How do you grip a surface where an oily ring sits among charges of both signs? This site on D-ribose pyranase from Mycoplasmatota mixes a phenylalanine with acidic and basic side chains and several histidines. A binder has to cover the nonpolar parts while compensating the polar groups for any water they lose.

The target sequence: MFKNAKHLLNSKLNSLIAQLGHFDEITISDAGLPIPKDPSIKVIDLSLIEGIPSFQDVVNAIVENLAIEEMIFASEIKEFNPKNYNQFEKTDIKIRFVNHEEFKQRTHHSKAIIRTGEQTPYANVILICGVNF

The starting binder, a helical protein of 64 residues: MSERQRLLKRYFEDEANRERFMEERYRLIDRARERGLTPEQIDELLEQKREGTVEEAREFFGLN

Backbone model:
């Protein structure tokens, strides 16, 4: 059973979500994460000014509108940015960690990368899409 | 949820099946990009991969 979440207003995000299927990956990144140069990877840059939109706001908006079965973080986030990780400790969504270098390599498999204005380090997550119920 | 979707969900609860599927998926994406396929062509290949996996799931559960 699905419940309405806050309506996403961003047209590029709405278009992306409509195209995502089971096991597709998307990355939600801080302002500093290197963006792969591959033209087949869509980049949706939401950054407006430093810190805005925040990582937390963007992730929350996405997971309220998209079925996610797994989240992948760089393991460094736990020590160096617990504020941006702790919100997910109580989630039922499977969480996996890889080191930051492996994280950056894995972003090359994302269908899209959504860049936020987040300024704090390691505030990045790869979302693996689940199946709608 | 469709019967196909339920079958795949059960299939991927097995960690080995899931990891194998994801590795194969990554290799497919890498090879397709190396060959210069468009995002639309890559999406089609990934859909074909998912469809073929239904047969693998049936075989895994003995439902042929």
């Amino acid at each position: 059973m699905f419940k309405n979440a806050k309506h996403l207003l961003n047209s590029k995000l709405n278009s992306l979500i409509a195209q995502l299927g089971h096991f597709d990956e998307i990355t939600i990144s801080d302002a500093g994460l290197p963006i792969p140069k591959d033209p087949s990877i869509k980049v949706i840059d939401l950054s407006l000014i430093e810190g805005i939109p925040s990582f937390q706001d963007v992730v929350n908006a996405i997971v309220e509108n998209l079925a996610i079965e797994e989240m992948i973080f760089a393991s460094e986030i736990k020590e160096f940015n617990p504020k941006n990780y702790n919100q997910f400790e109580k989630t039922d969504i499977k969480i996996r960690f890889v080191n930051h270098e492996e994280f950056k390599q894995r972003t090359h498999h994302s269908k899209a990368i959504i860049r936020t204005g987040e300024q704090t380090p390691y505030a990045n997550v790869i979302l693996i899409c689940g199946v709608n119920f | 949820m469709s019967e196909r979707q339920r079958l795949l969900k059960r299939y991927f609860e097995d960690e080995a099946n899931r990891e194998r599927f994801m590795e194969e998926r990554y290799r497919l994406i890498d090879r397709a990009r190396e060959r210069g396929l468009t995002p639309e062509q890559i999406d089609e290949l990934l859909e074909q991969k998912r469809e073929g996996t239904v047969e693998e799931a049936r075989e895994f559960f003995g439902l042929n």

Every structure and outcome here is computed, with predicted complexes judged at their interface and nothing measured. Each candidate carries one or more replacements in the parent sequence, meaning the best binder so far, and is compared with it.

What does P39->I do in the binder's third helix? The candidate scores about level with the parent sequence. Proline rests against the target's S40, and isoleucine keeps that contact while also reaching the target's K42. The extra touch brings no evident benefit, so proline stays.

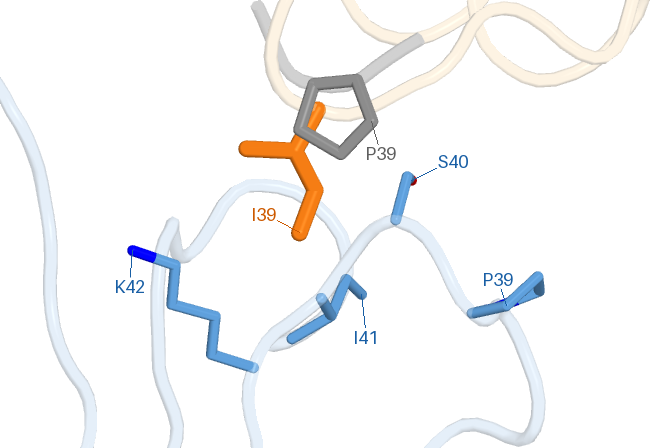
P39->I beside target P39, S40, I41 and K42, with the old side chain gray, the new one orange and target residues blue. In every panel, a dashed line is a polar contact in that particular model; the discussion ignores those that don't recur across predictions.

How about R25->E with R33->E, both in the second helix? The result is a predicted loss, with no reliable placement of the binder. In the parent sequence, R25 lies against the target's F23, hydrogen-bonds to its backbone and forms a salt bridge with D24. The binder's R33 pairs with target D38 and contacts S40, I41 and the H108 backbone. Glutamates would probably repel those aspartates, though the two replacements can't be judged separately.

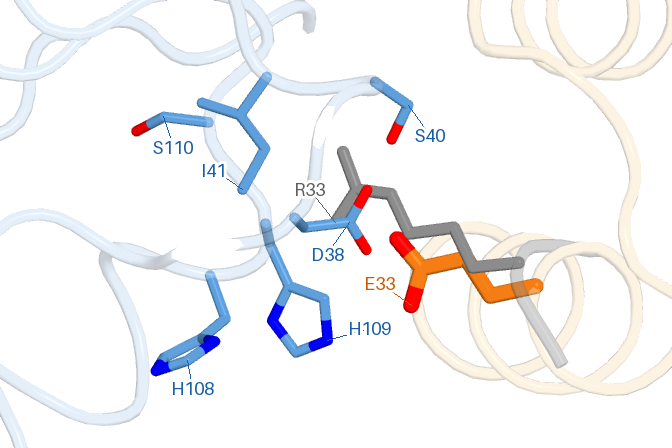
R33->E, overlaid on the parent's pose, near target D38, S40, I41 and H108.

What happens with D30->E and D43->A? This candidate scores below the parent sequence, and its position on the target is uncertain. The binder's D30 hydrogen-bonds to target H109, while its D43 forms a salt bridge with target K111. A longer acid may misalign the hydrogen bond, and alanine has no charge to offer the lysine. Either could be responsible.

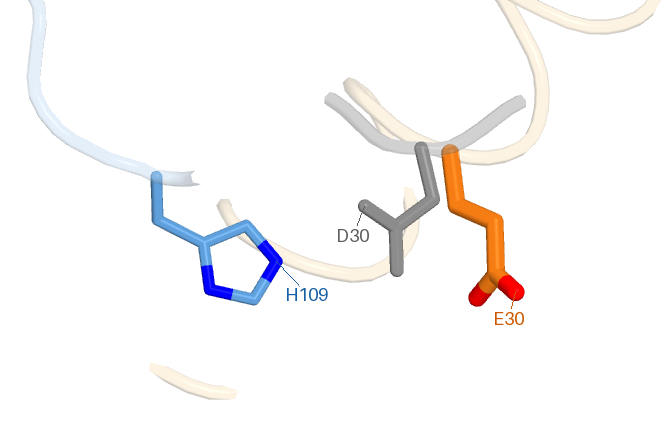
D30->E, overlaid on the parent's pose, next to target H109.

And M22->D together with R50->D? The pair gives a predicted loss and no trustworthy bound arrangement. The binder's M22 sits against the target's F23 ring, and its R50 hydrogen-bonds to the backbone of target H22. Aspartate is a plausible misfit in both places, since it is costly to bury against a ring and cannot donate arginine's hydrogen bond.

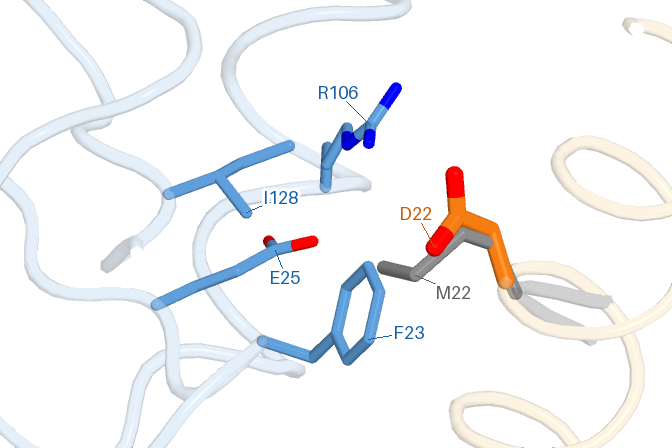
M22->D, overlaid on the parent's pose, near target F23, E25, R106 and I128.

How does M22->L fare? It scores above the parent sequence. Leucine meets the target's F23 just as methionine does, so the gain comes without a new partner. Being similarly nonpolar but less flexible, it may give up less freedom when it settles against the ring. L22 becomes part of the parent sequence.

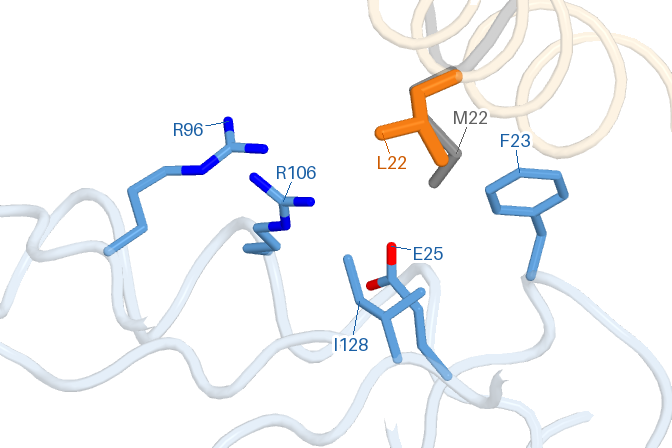
M22->L with target F23, E25, R96, R106 and I128.

What about L22->F combined with R25->L? The predicted loss is large, and the complex can't be modelled with confidence. Both original side chains touch the target's F23. Phenylalanine may crowd that ring, while leucine at 25 cannot make arginine's backbone hydrogen bond or its salt bridge to target D24. Adding nonpolar character does not pay in this combination.

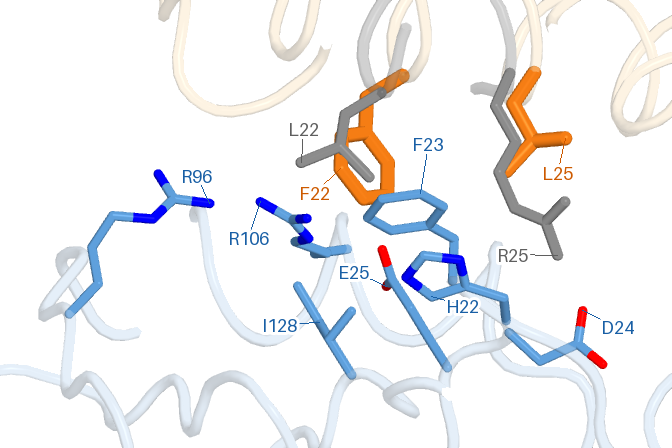
L22->F and R25->L around target H22, F23, D24 and E25.

Where does E15->R, early in the second helix, leave the binder? It lands far below the parent sequence, with no dependable docking. E15 forms a salt bridge with the target's K94. Arginine would turn that attraction into repulsion, a likely reason for the drop.

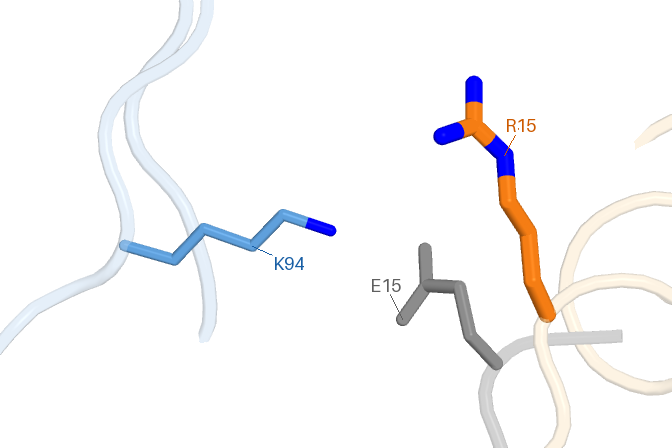
E15->R beside target K94.

What follows from F12->P with E15->S? This is a predicted loss. The binder's F12, in the first helix, gives up its contact with target F23, and position 15 lets go of target K94. Neither new residue touches the target consistently, although the binder's R50 picks up target G21. Proline may also disturb the helix, but the separate contributions are unknown.

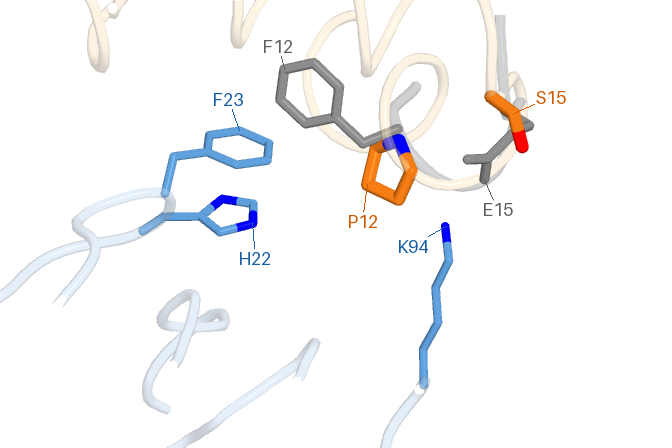
F12->P and E15->S near target H22, F23 and K94.

What is the effect of E19->L? The candidate scores far below the parent sequence, and the prediction offers no convincing fit. In the current parent, E19 makes a salt bridge with the target's R96, a helical turn from the pairing of binder E15 with target K94. Leucine cannot balance that charge, which suggests this basic patch needs acidic partners.

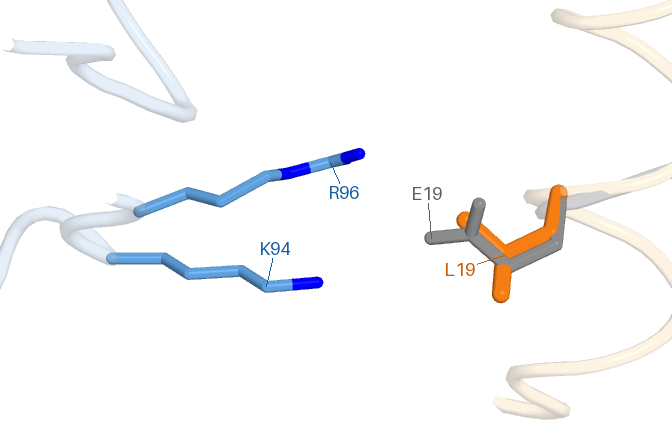
E19->L, overlaid on the parent's pose, near target K94 and R96.

What comes of R27->E, in the middle of the second helix? It brings a large predicted gain. Neither arginine nor glutamate here holds a lasting contact with the target, although the binder's R33 adds a hydrogen bond to the backbone of target S110. The cause may be indirect, perhaps a better charge balance along an arginine-rich helix, but the contacts don't establish it. E27 is carried forward.

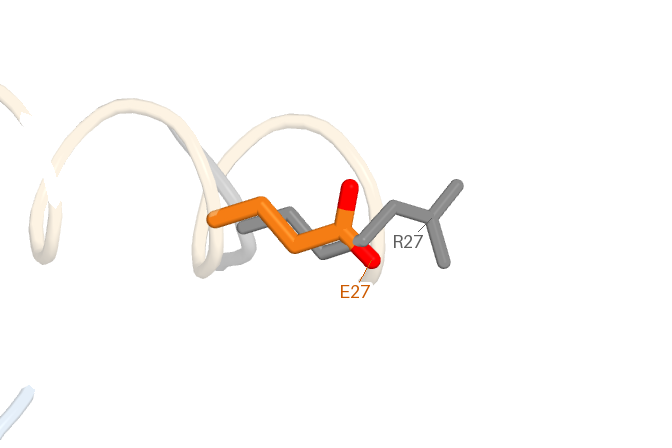
R27->E, with no target residue close enough to be drawn.

What does R25->A do by itself? The candidate falls far below the parent sequence and has no well-defined position on the target. Alanine removes the long side chain that lies against target F23, bonds to its backbone and pairs with D24. Since nothing else is replaced, this is direct evidence that the predicted interface depends on R25.

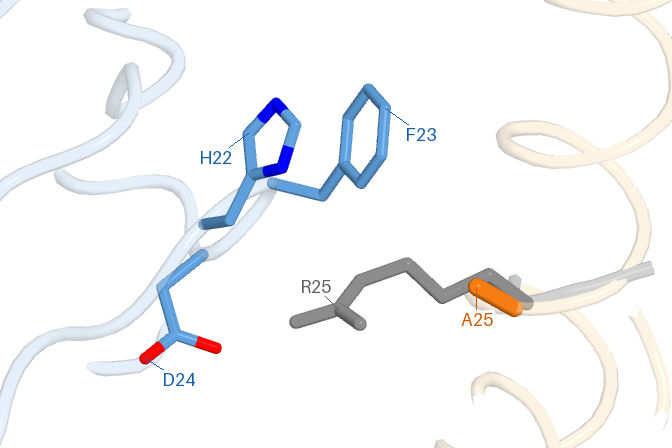
R25->A, overlaid on the parent's pose, beside target H22, F23 and D24.

How does the binder respond to F12->E? With a large predicted loss, and its placement becomes doubtful. A ring that rests on the target's F23 gives way to a carboxylate, which presumably prefers water. The earlier candidate with proline here also scores below its parent, though less severely, a difference the contacts don't explain.

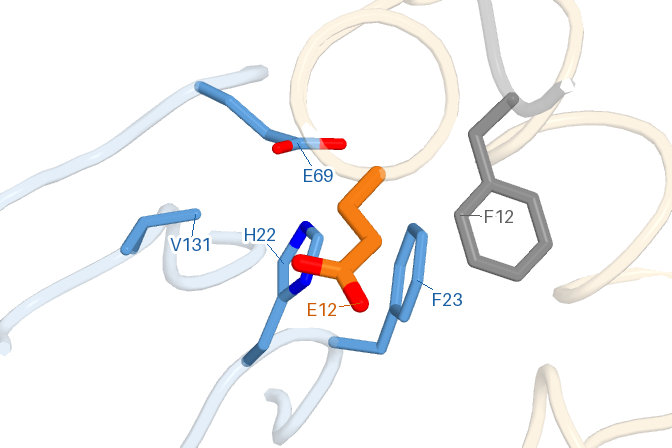
F12->E, overlaid on the parent's pose, near target H22, F23, E69 and V131.

What about Y26->R alongside I29->L? Together they score far below the parent sequence, leaving the binding mode unresolved. The binder's Y26 hydrogen-bonds to target E25 and R106 and leans on H109, which its I29 only grazes. Arginine could pair with the glutamate, but it lacks the ring and brings positive charge toward target R106. Position 26 is the likelier cause, although leucine's share is unknown.

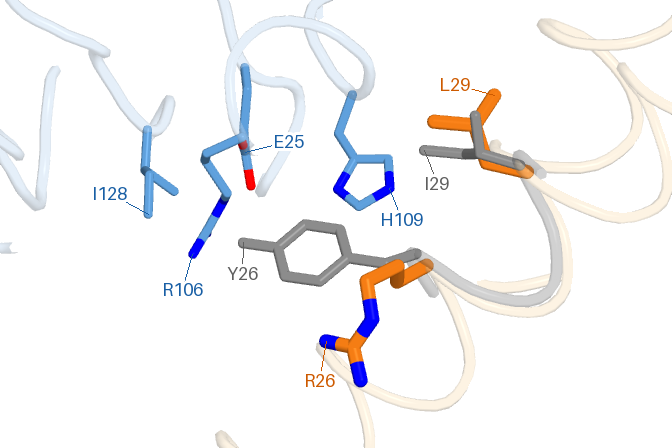
Y26->R and I29->L near target E25, R106, H109 and I128.

How do R31->E and T53->A work out? They give a predicted gain. Neither position, in the second and third helices respectively, engages the target consistently before or after. The binder's R50 does shift, trading a hydrogen bond with the side chain of target H22 for one with its backbone, touching G21 and forming a salt bridge with D24. That may explain the gain, but neither replacement can be credited alone. Both enter the parent sequence.

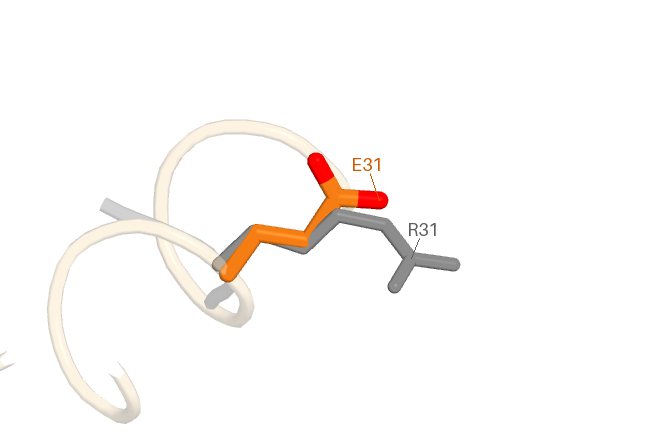
R31->E, with no target residue near enough to appear.

What happens with F21->S? The candidate scores below the parent sequence. The binder's F21 sits against the target's F23, whereas serine only brushes it. New contacts appear, from binder R18, L22 and D30 to target F23, I128 and H109 respectively, but they apparently don't make up for the missing ring.

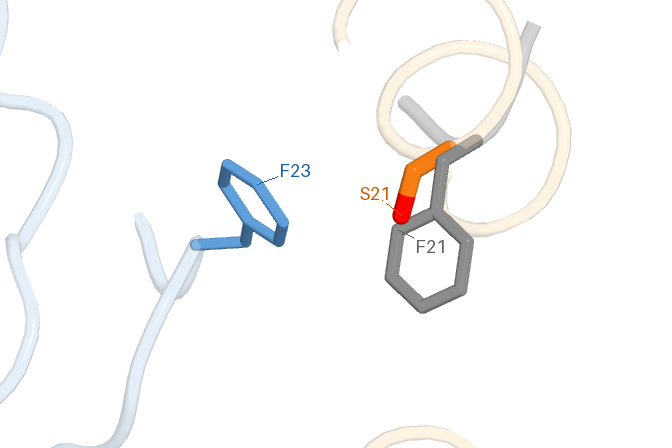
F21->S beside target F23.

And R18->V with F21->V? The predicted loss is large, with no credible bound structure. The binder's R18 forms salt bridges with target E69 and E70, despite lying near the like charges of K94 and R96. Valine forfeits those bridges, and at 21 it offers target F23 less surface than phenylalanine. It is also a poor helix former, so several causes could overlap.

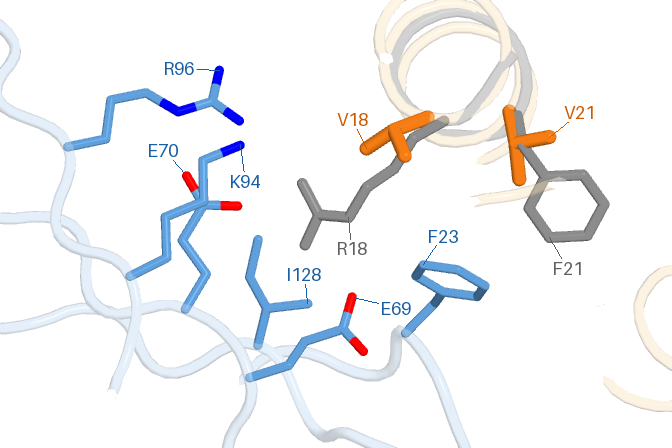
R18->V and F21->V, overlaid on the parent's pose, near target F23, E69, E70, K94 and R96.

What difference does P39->N make? The score is essentially unchanged. Asparagine keeps proline's contact with target S40 and adds a hydrogen bond to its backbone, perhaps merely replacing one that water would supply. As with isoleucine, an added contact yields no clear gain, and the parent sequence keeps proline.

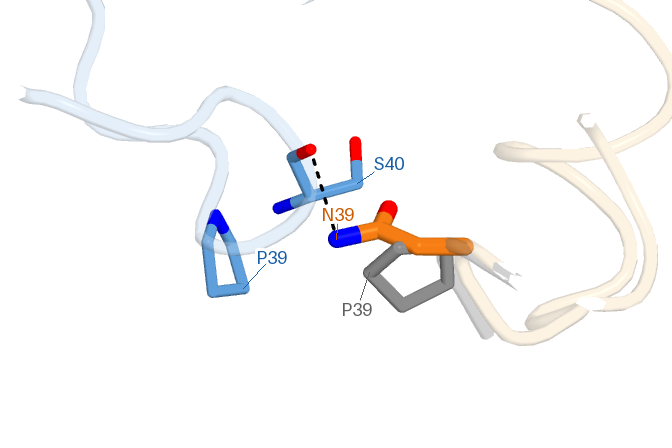
P39->N beside target P39 and S40.

What do Y26->Q and R50->K do together? They score far below the parent sequence. Glutamine touches target H109 but loses tyrosine's hydrogen bonds to target E25 and R106. Lysine still bonds to target H22, yet lacks arginine's links to G21, D24 and the H22 backbone. The binder's I29 and D30 also release H109, while its R33 shifts toward target S40 and away from D38. Keeping polarity and charge is not enough here, probably because shape and reach matter too.

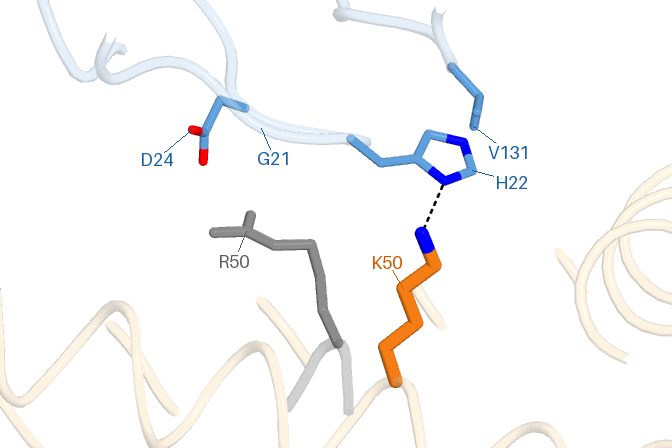
R50->K near target G21, H22, D24 and V131.

The best design overall combines M22->L, R27->E, R31->E and T53->A. It scores far above the starting binder, and its interface is predicted with confidence.

Its sequence: MSERQRLLKRYFEDEANRERFLEERYELIDEARERGLTPEQIDELLEQKREGAVEEAREFFGLN

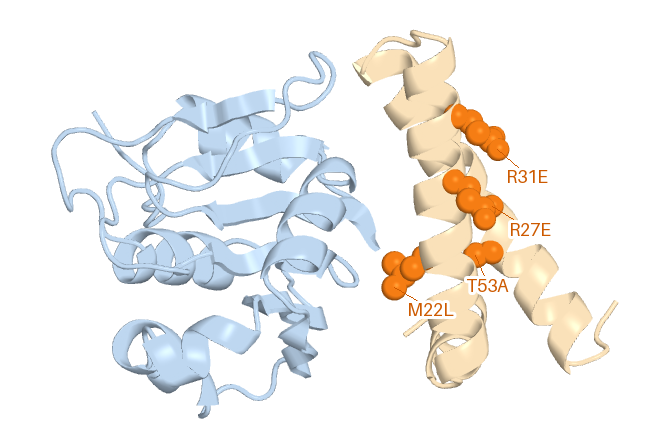
The whole final complex, with the target pale blue, the binder pale orange and side chains that differ from the start as orange spheres.

So what does this target want? The predictions favor nonpolar cover for its F23, supplied by phenylalanines at binder positions 12 and 21 and a leucine at 22. Arginine at 25 joins that cover to the polar rim by also pairing with target D24. They likewise favor glutamates at binder positions 15 and 19, facing target K94 and R96.

Other preferences rest on combined replacements and are less certain. They point to keeping binder R18 for target E69 and E70, R33 for D38 and the nearby loops, and R50 for H22 and D24. The same goes for binder Y26 between target E25 and R106, D30 at H109, and D43 at K111.

Binder position 39 tolerates both alternatives tried. Away from the contact surface, the predictions favor glutamate at 27, and glutamate at 31 together with alanine at 53. They argue against reversing charges in salt bridges, swapping those partners for nonpolar residues, or putting acids or small side chains in place of the nonpolar cover on the target's F23.